The target is a putative metallopeptidase-like protein from Halomonas.

Target sequence: MGSEREGFSGEGRPICHEAAARGVEVEEQQAALWQADRAAWARDQPVTARLASHLSLATVSGAHLPTATTDGRHLLFNAAWSAGLDTRTRRFLQAHLVWHCVAGHLHAPRDWERRRWHLACDHKVNALLLLLGIPLPDDAVLFPACIGQSLPAVYDWLGHFPGLESERSLDMAPITWTSHLSDDTLLRWWQEKAQEVAKRYLGTPYLSGHVAAFLVTRQ

Starting minibinder sequence: MSPRDRIAQEALMRMAREYRRNGEPEPLSNLGEYAEAYRRNAPSIAERLGEAFFDELFEEIRR

Here is the predicted structure of the unmutated complex.
């Protein structure tokens, strides 16, 4: 399936016309699945469901986005790649991207190496997903030595981790795509959403004290 | 078992021992919560670390 994305020259590109129509159908099918996945959280994962509702789903094709990412206003994903995911992995990826937004993981600090920053962010989010009860894939980024540590501490630890070059994120680092909001405005907006769900679900089985403390401090 | 898995085992056990030695009950309780969630919500990774390892870890946390 991978070679079908190469440009073809030639008259009547009938493959391109039929592939384009099937591409739109796959995009619609995958967007419907991602929408159904967030709806399925309503009973058992209402914190994540409420947070997810603030993000618009959008499909992107081509080599520019091989997997999935967020810009803080959209969840962006490659439909062809998404079609190869099982339901558990697809739900993990949506939750993972939602919690990047909640955590304010939208732009790396100026002096930080971007790949290492993204891996540190992935660990932080995936540790929260463990506590929320969202299953992790086998290859999810998670560093047990860093459980309970701050984002800067995880980032520093990764600088000495001998396995760093072999680690692979399942998502792509956040992008600045269609947002016209300033970084400060978007971060404050997500801080408000985090505080709203913390207040709403504090003391319920859906929100552990550790996750509630994270939502308030975003640390 | 891979080097990554061995590093994970050593780190978790070291944290449990250090928190108890230093009299830090809140970090130790939080470690227990994470370890339980790890076993429940990342089962393939937990299987690689092994049931015997988790039994030892929880004994260390509860000591």

All structures and binding outcomes here are computed rather than measured.

Problem: The binder's Met15, in helix 1, only grazes the target's Pro144, Ala145 and Ile147. Is M15Q expected to enhance or reduce affinity?

Solution: It is expected to reduce it, so the starting design remains the baseline. The variant cannot be placed reliably on the target, and methionine's faint contacts do little to explain the loss.

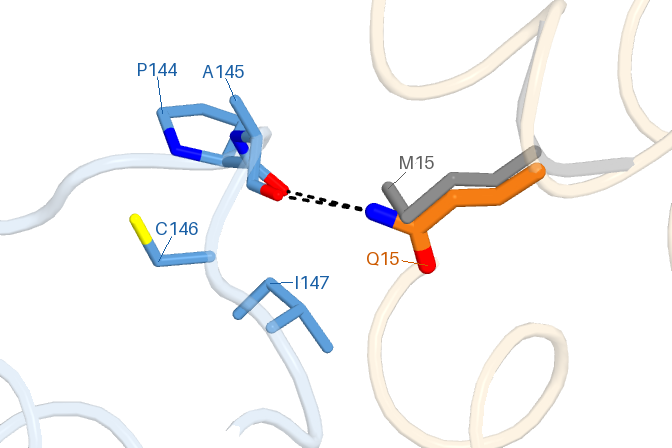
M15Q beside target Pro144, Ala145 and Ile147, with the old side chain gray, the new one orange and target residues blue. Throughout, dashed lines are the polar contacts of just the one model drawn; the text counts only contacts that most of the models share.

Problem: The binder's Arg4 forms a salt bridge with target Glu167 and hydrogen-bonds to the backbone of target Leu142. Binder Ser44 touches and hydrogen-bonds to target Asp138. Does a variant with R4Y and S44K at least match the baseline?

Solution: No, it is predicted to fall short, and its pose is uncertain. Tyrosine cannot keep the salt bridge, and lysine may be too long to replace serine's hydrogen bond. Either mutation could be responsible.

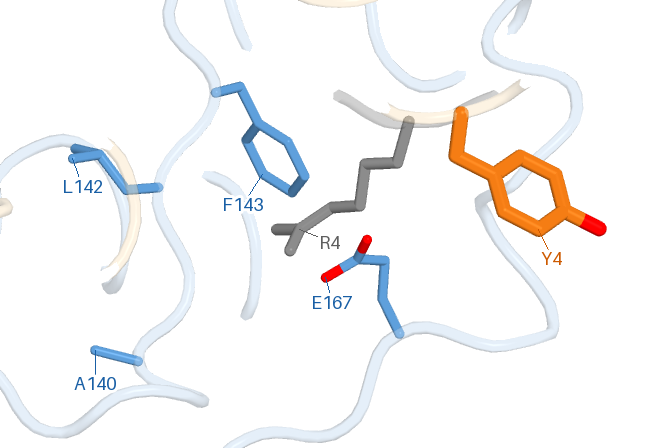
R4Y, laid onto the earlier pose, near target Leu142, Phe143 and Glu167.

Problem: The binder's Ala8 rests against target Pro144. Does A8F sacrifice binding strength?

Solution: Yes, predicted strength drops, and no dependable pose emerges. A phenyl ring probably needs more room than exists between helix 1 and this target loop.

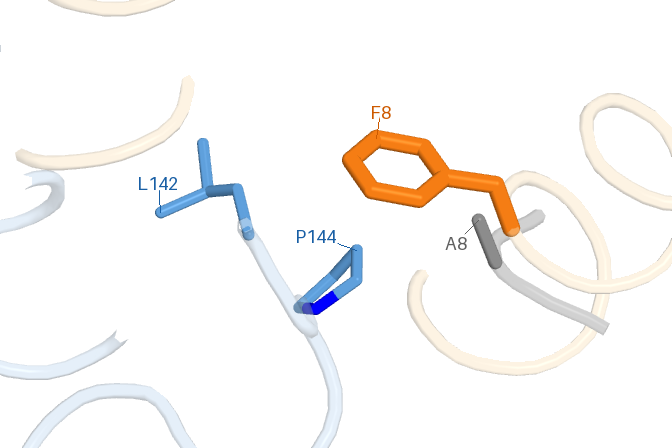
A8F beside target Leu142 and Pro144.

Problem: The binder's Asn30, in helix 2, just brushes target His210. Is N30L favourable or unfavourable for binding?

Solution: It is predicted to be favourable, and N30L joins the baseline. Leu30 packs against target His210, although binder Ile45 loses contact with target Asp138. Leucine probably offers the histidine ring a better packing surface than polar asparagine does, and it generally suits helices better.

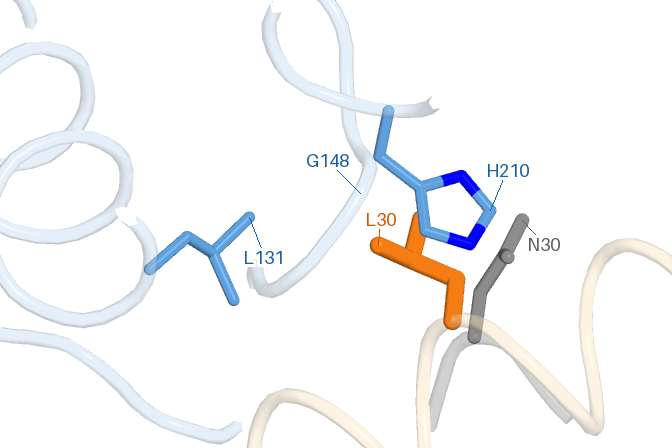
N30L near target Leu131, Gly148 and His210.

Problem: The binder's Leu12 touches target Pro144, and its Tyr34 lies against target Ala127, Leu131 and Ile147. How would L12W with Y34M change the interaction?

Solution: The pair is expected to weaken it and is dropped. Trp12 adds a contact with target Ile147, while Met34 keeps tyrosine's partners and adds target Leu130. The contacts alone do not explain the loss, though tryptophan may be too bulky or methionine too flexible.

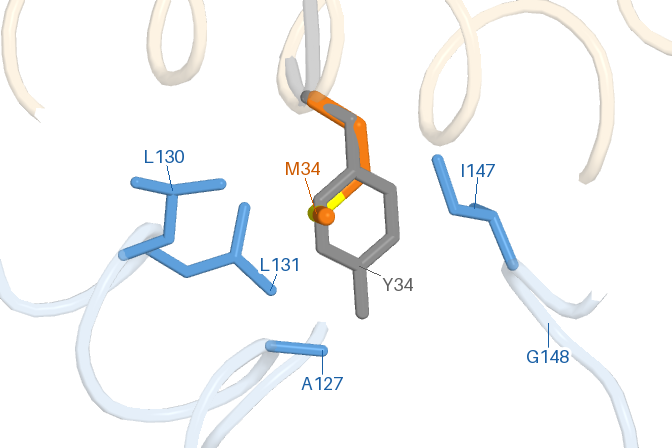
Y34M among target Ala127, Leu130, Leu131 and Ile147.

Problem: The binder's Asn41 hydrogen-bonds to the backbone of target Leu130, touches target Gly133 and shares a backbone-to-backbone hydrogen bond with target Leu136. Is N41S expected to enhance or reduce affinity?

Solution: It is expected to reduce it, so asparagine stays. On the target, Ser41 still bonds to Leu136 and touches Leu130, but loses the Leu130 hydrogen bond and the Gly133 contact. Serine is probably too short to span this site.

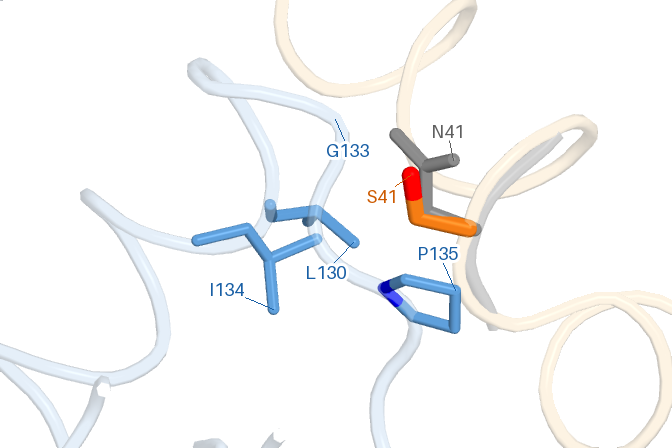
N41S near target Leu130, Gly133 and Pro135.

Problem: The binder's Ala8 and Ala37 touch target Pro144 and Leu130, respectively. Is a variant with A8G and A37V at least as good as the baseline?

Solution: No, its predicted binding falls short. Val37 reaches target Leu130 and Leu131, and binder Leu30 gains target Ile147. However, Gly8 only skims its target loop, and binder Tyr34 loses target Ala127 and Leu131. Glycine may loosen helix 1, or valine may displace the tyrosine.

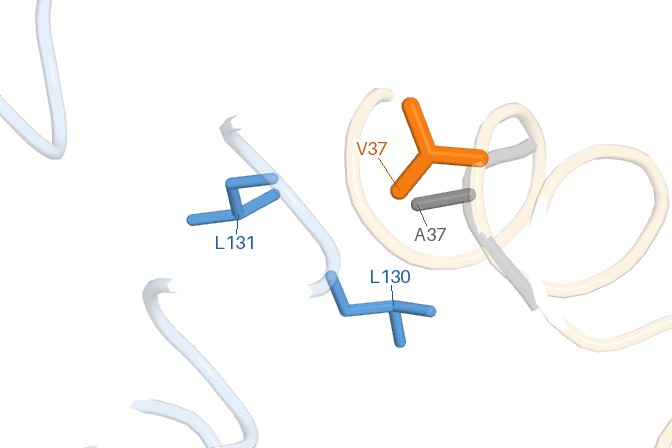
A37V beside target Leu130 and Leu131.

Problem: In binder helix 3, Pro43 has no lasting target contact, while Ser44 touches and hydrogen-bonds to target Asp138. Does P43K with S44L sacrifice binding strength?

Solution: Yes, predicted strength falls sharply, and neither mutation is kept. There is no reliable pose to inspect. Leucine's side chain cannot hydrogen-bond to aspartate, and removing proline may also alter the start of the helix.

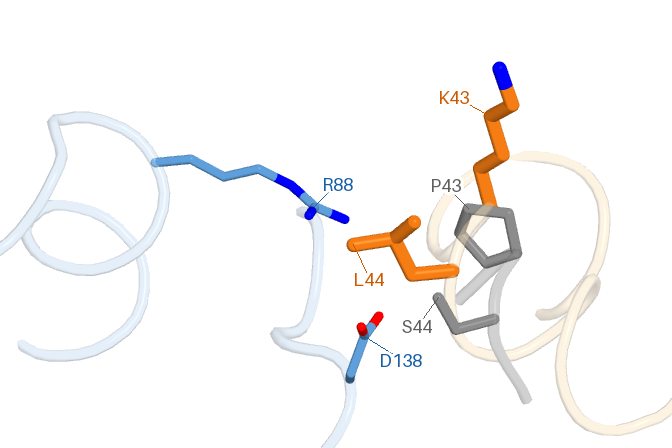
P43K and S44L with target Arg88 and Asp138.

Problem: The binder's Ala11 sits against target Ala145. Is A11V favourable or unfavourable for binding?

Solution: It is computed to be strongly unfavourable, so alanine stays. The variant has no convincing pose. The two alanines probably meet too closely to admit a branched side chain, and valine is also a poorer helix former.

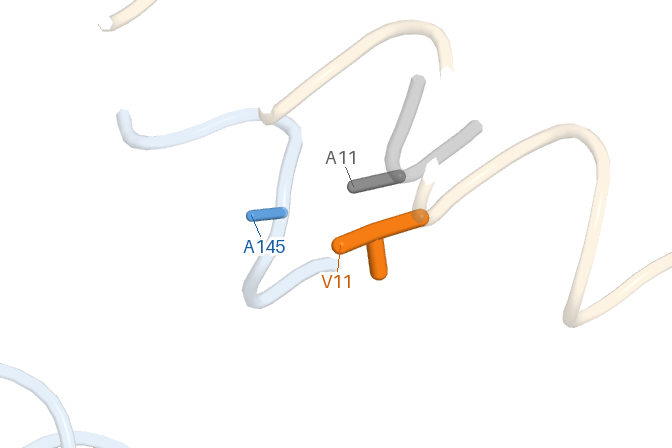
A11V beside target Ala145.

Problem: The binder's Met15 lightly touches target Pro144, Ala145 and Ile147, while its Tyr38 packs against target Leu130, Leu142 and Pro144. How would M15Q with Y38L change the interaction?

Solution: The pair is predicted to strengthen it greatly, and both mutations enter the baseline. Gln15 grazes target Ala145, Ile147 and Gln149, and Leu38 retains only target Leu130. Elsewhere, binder Arg4 gains packing with target Phe143, and binder Glu33 with target His210.

The smaller leucine may let both helices settle more snugly. M15Q alone lowers predicted binding in the starting design, which points toward Y38L, but without a variant carrying Y38L alone the gain belongs to the pair.

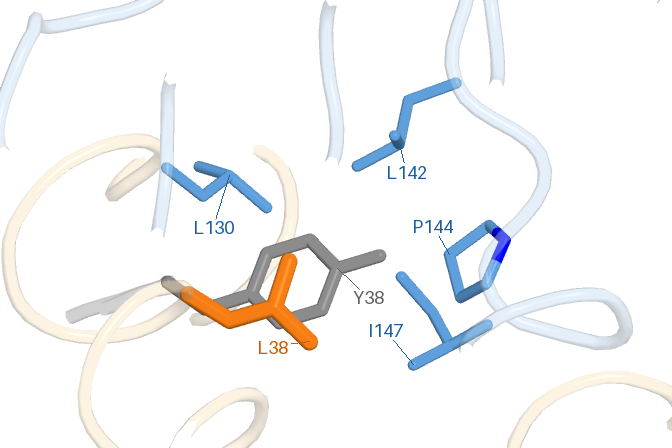
Y38L among target Leu130, Leu142, Pro144 and Ile147.

Problem: The binder's Gln15 skims target Ala145, Ile147 and Gln149, and its Tyr34 covers target Ala127, Leu131 and Ile147. Is Q15P with Y34R expected to enhance or reduce affinity?

Solution: It is expected to reduce it greatly, so the baseline stands. No trustworthy pose emerges. Proline probably disrupts helix 1, and arginine would bring a charge onto a hydrophobic patch, but their effects cannot be separated.

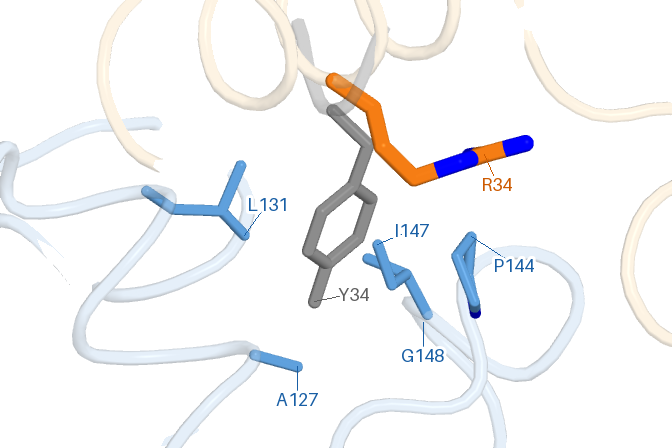
Y34R near target Ala127, Leu131, Pro144 and Ile147.

Problem: The binder's Asn41 now packs against target Leu130 and Gly133, with hydrogen bonds to the target backbone at Leu130 and Leu136. Does the N41G variant clear the bar set by the baseline?

Solution: No, it is predicted to fall far short. Gly41 holds no steady contact, and the pose shifts. Binder Arg4 loses target Phe161, while binder Glu33 loses target Leu131 and its hydrogen bond to target Ser208. A side chain at position 41 seems to help seat the whole binder.

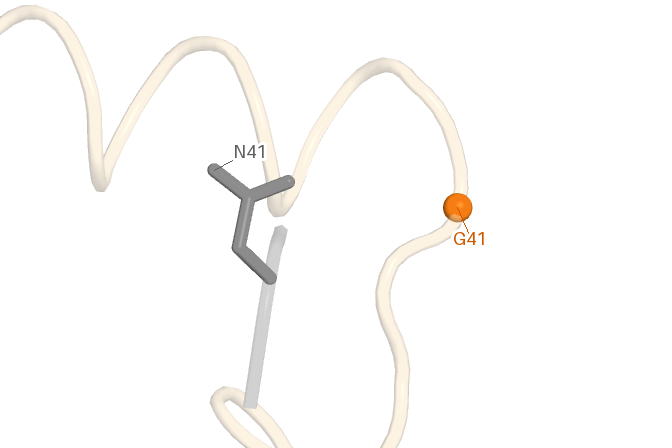
N41G, with the old binder laid onto the new pose and no target residue near enough to draw.

Problem: The binder's Asn41 links target Leu130, Gly133 and Leu136. Does N41F sacrifice binding strength?

Solution: No, predicted strength is roughly preserved, though without a gain the baseline keeps asparagine. Phe41 lies against target Gly133 and Pro135 and retains the backbone bond to target Leu136. Its hold on target Leu130 is gone, and binder Glu33 and Ala37 lose target His210 and Leu131, respectively. The ring's packing may offset these losses.

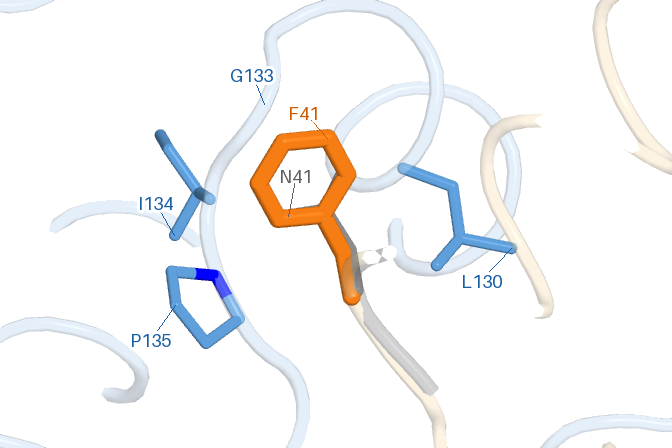
N41F near target Leu130, Gly133 and Pro135.

Problem: The binder's Ser29, in helix 2, makes only glancing contact with target His210. Is S29D favourable or unfavourable for binding?

Solution: Neither; it looks neutral in the prediction and is not kept. Asp29 hydrogen-bonds to target His210, but that bond may only repay the cost of drawing a charged group away from water.

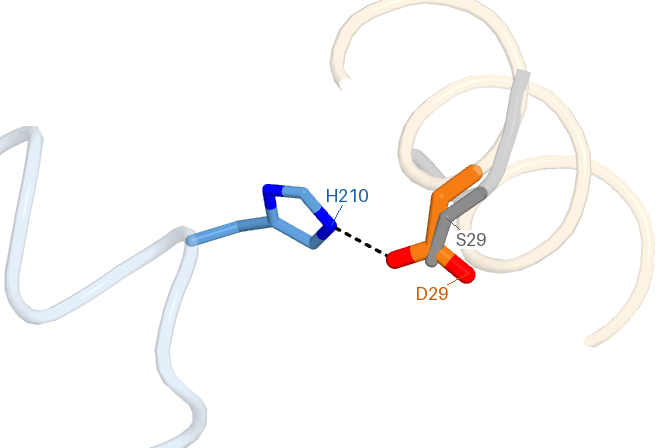
S29D beside target His210.

Problem: The binder's Ala8 meets target Pro144, and its Asn41 engages target Leu130, Gly133 and Leu136. How would A8I with N41Y change the interaction?

Solution: The pair is expected to weaken it greatly and is set aside. Ile8 still touches target Pro144, and Tyr41 makes the same contacts as phenylalanine. Binder Arg4 loses target Phe143 and Phe161, and binder Glu33 loses its hydrogen bond to target His210, though binder Tyr34 gains target Leu130. Since position 41 tolerates a ring, crowding by isoleucine is the likelier cause, but tyrosine's hydroxyl could contribute.

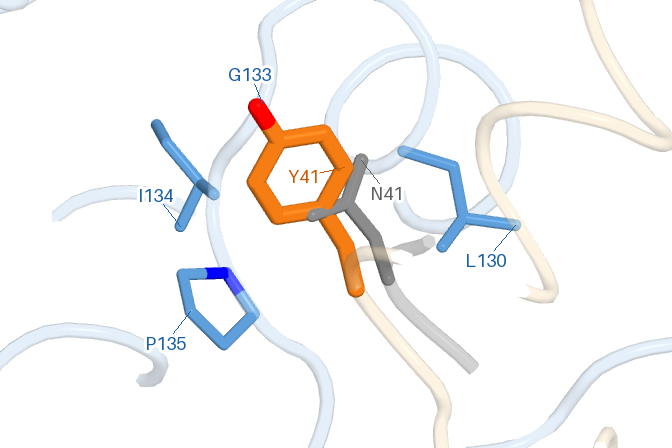
N41Y near target Leu130, Gly133 and Pro135.

Problem: On the target, binder Arg4 hydrogen-bonds to the Leu142 backbone, leans on Phe143 and Phe161, and pairs with Glu167. Binder Ala8 touches target Pro144. Is R4M with A8L expected to enhance or reduce affinity?

Solution: It is expected to reduce it greatly, and neither mutation is kept. The variant's placement is uncertain. Methionine cannot reproduce arginine's polar bonds, and leucine may crowd the target loop, so either or both could matter.

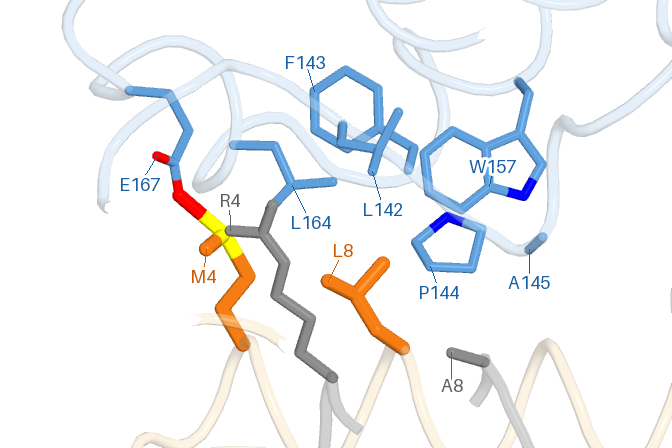
R4M and A8L near target Leu142, Phe143, Pro144 and Glu167.

The best design carries M15Q, N30L and Y38L and is predicted to bind far better than the start, with a confidently modelled interface.

Final sequence: MSPRDRIAQEALMRQAREYRRNGEPEPLSLLGEYAEALRRNAPSIAERLGEAFFDELFEEIRR

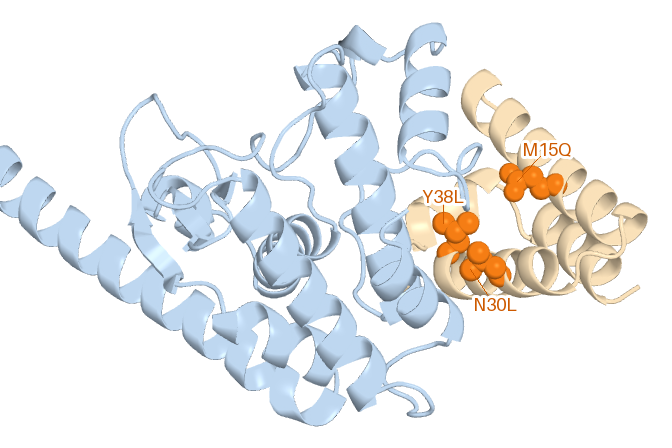
The final complex, with the target pale blue, the binder pale orange and side chains that differ from the start as orange spheres.

In binder helix 1, the predictions favour arginine at position 4, joining target Glu167 and the Leu142 backbone, and small alanines at 8 and 11 against target Pro144 and Ala145, with binder Leu12 alongside. In helix 2, they favour leucine at 30 against target His210, and binder Tyr34, Ala37 and Leu38 over the hydrophobic patch around target Leu130 and Leu131. Binder Glu33 adds hydrogen bonds to target Ser208 and His210. Position 41 suits either asparagine, bonding to the target backbone, or phenylalanine, packing against the neighbouring loop. In helix 3, binder Ser44 supplies a hydrogen bond to target Asp138.

The predictions disfavour bulk at binder positions 8 and 11 and a shortened side chain at 41, and an extra hydrogen bond from 29 brings no clear gain. Paired mutations give less certain guidance: they support Leu38 together with Gln15, and argue against glycine or proline within helix 1 and against giving up Arg4, Tyr34 or Ser44.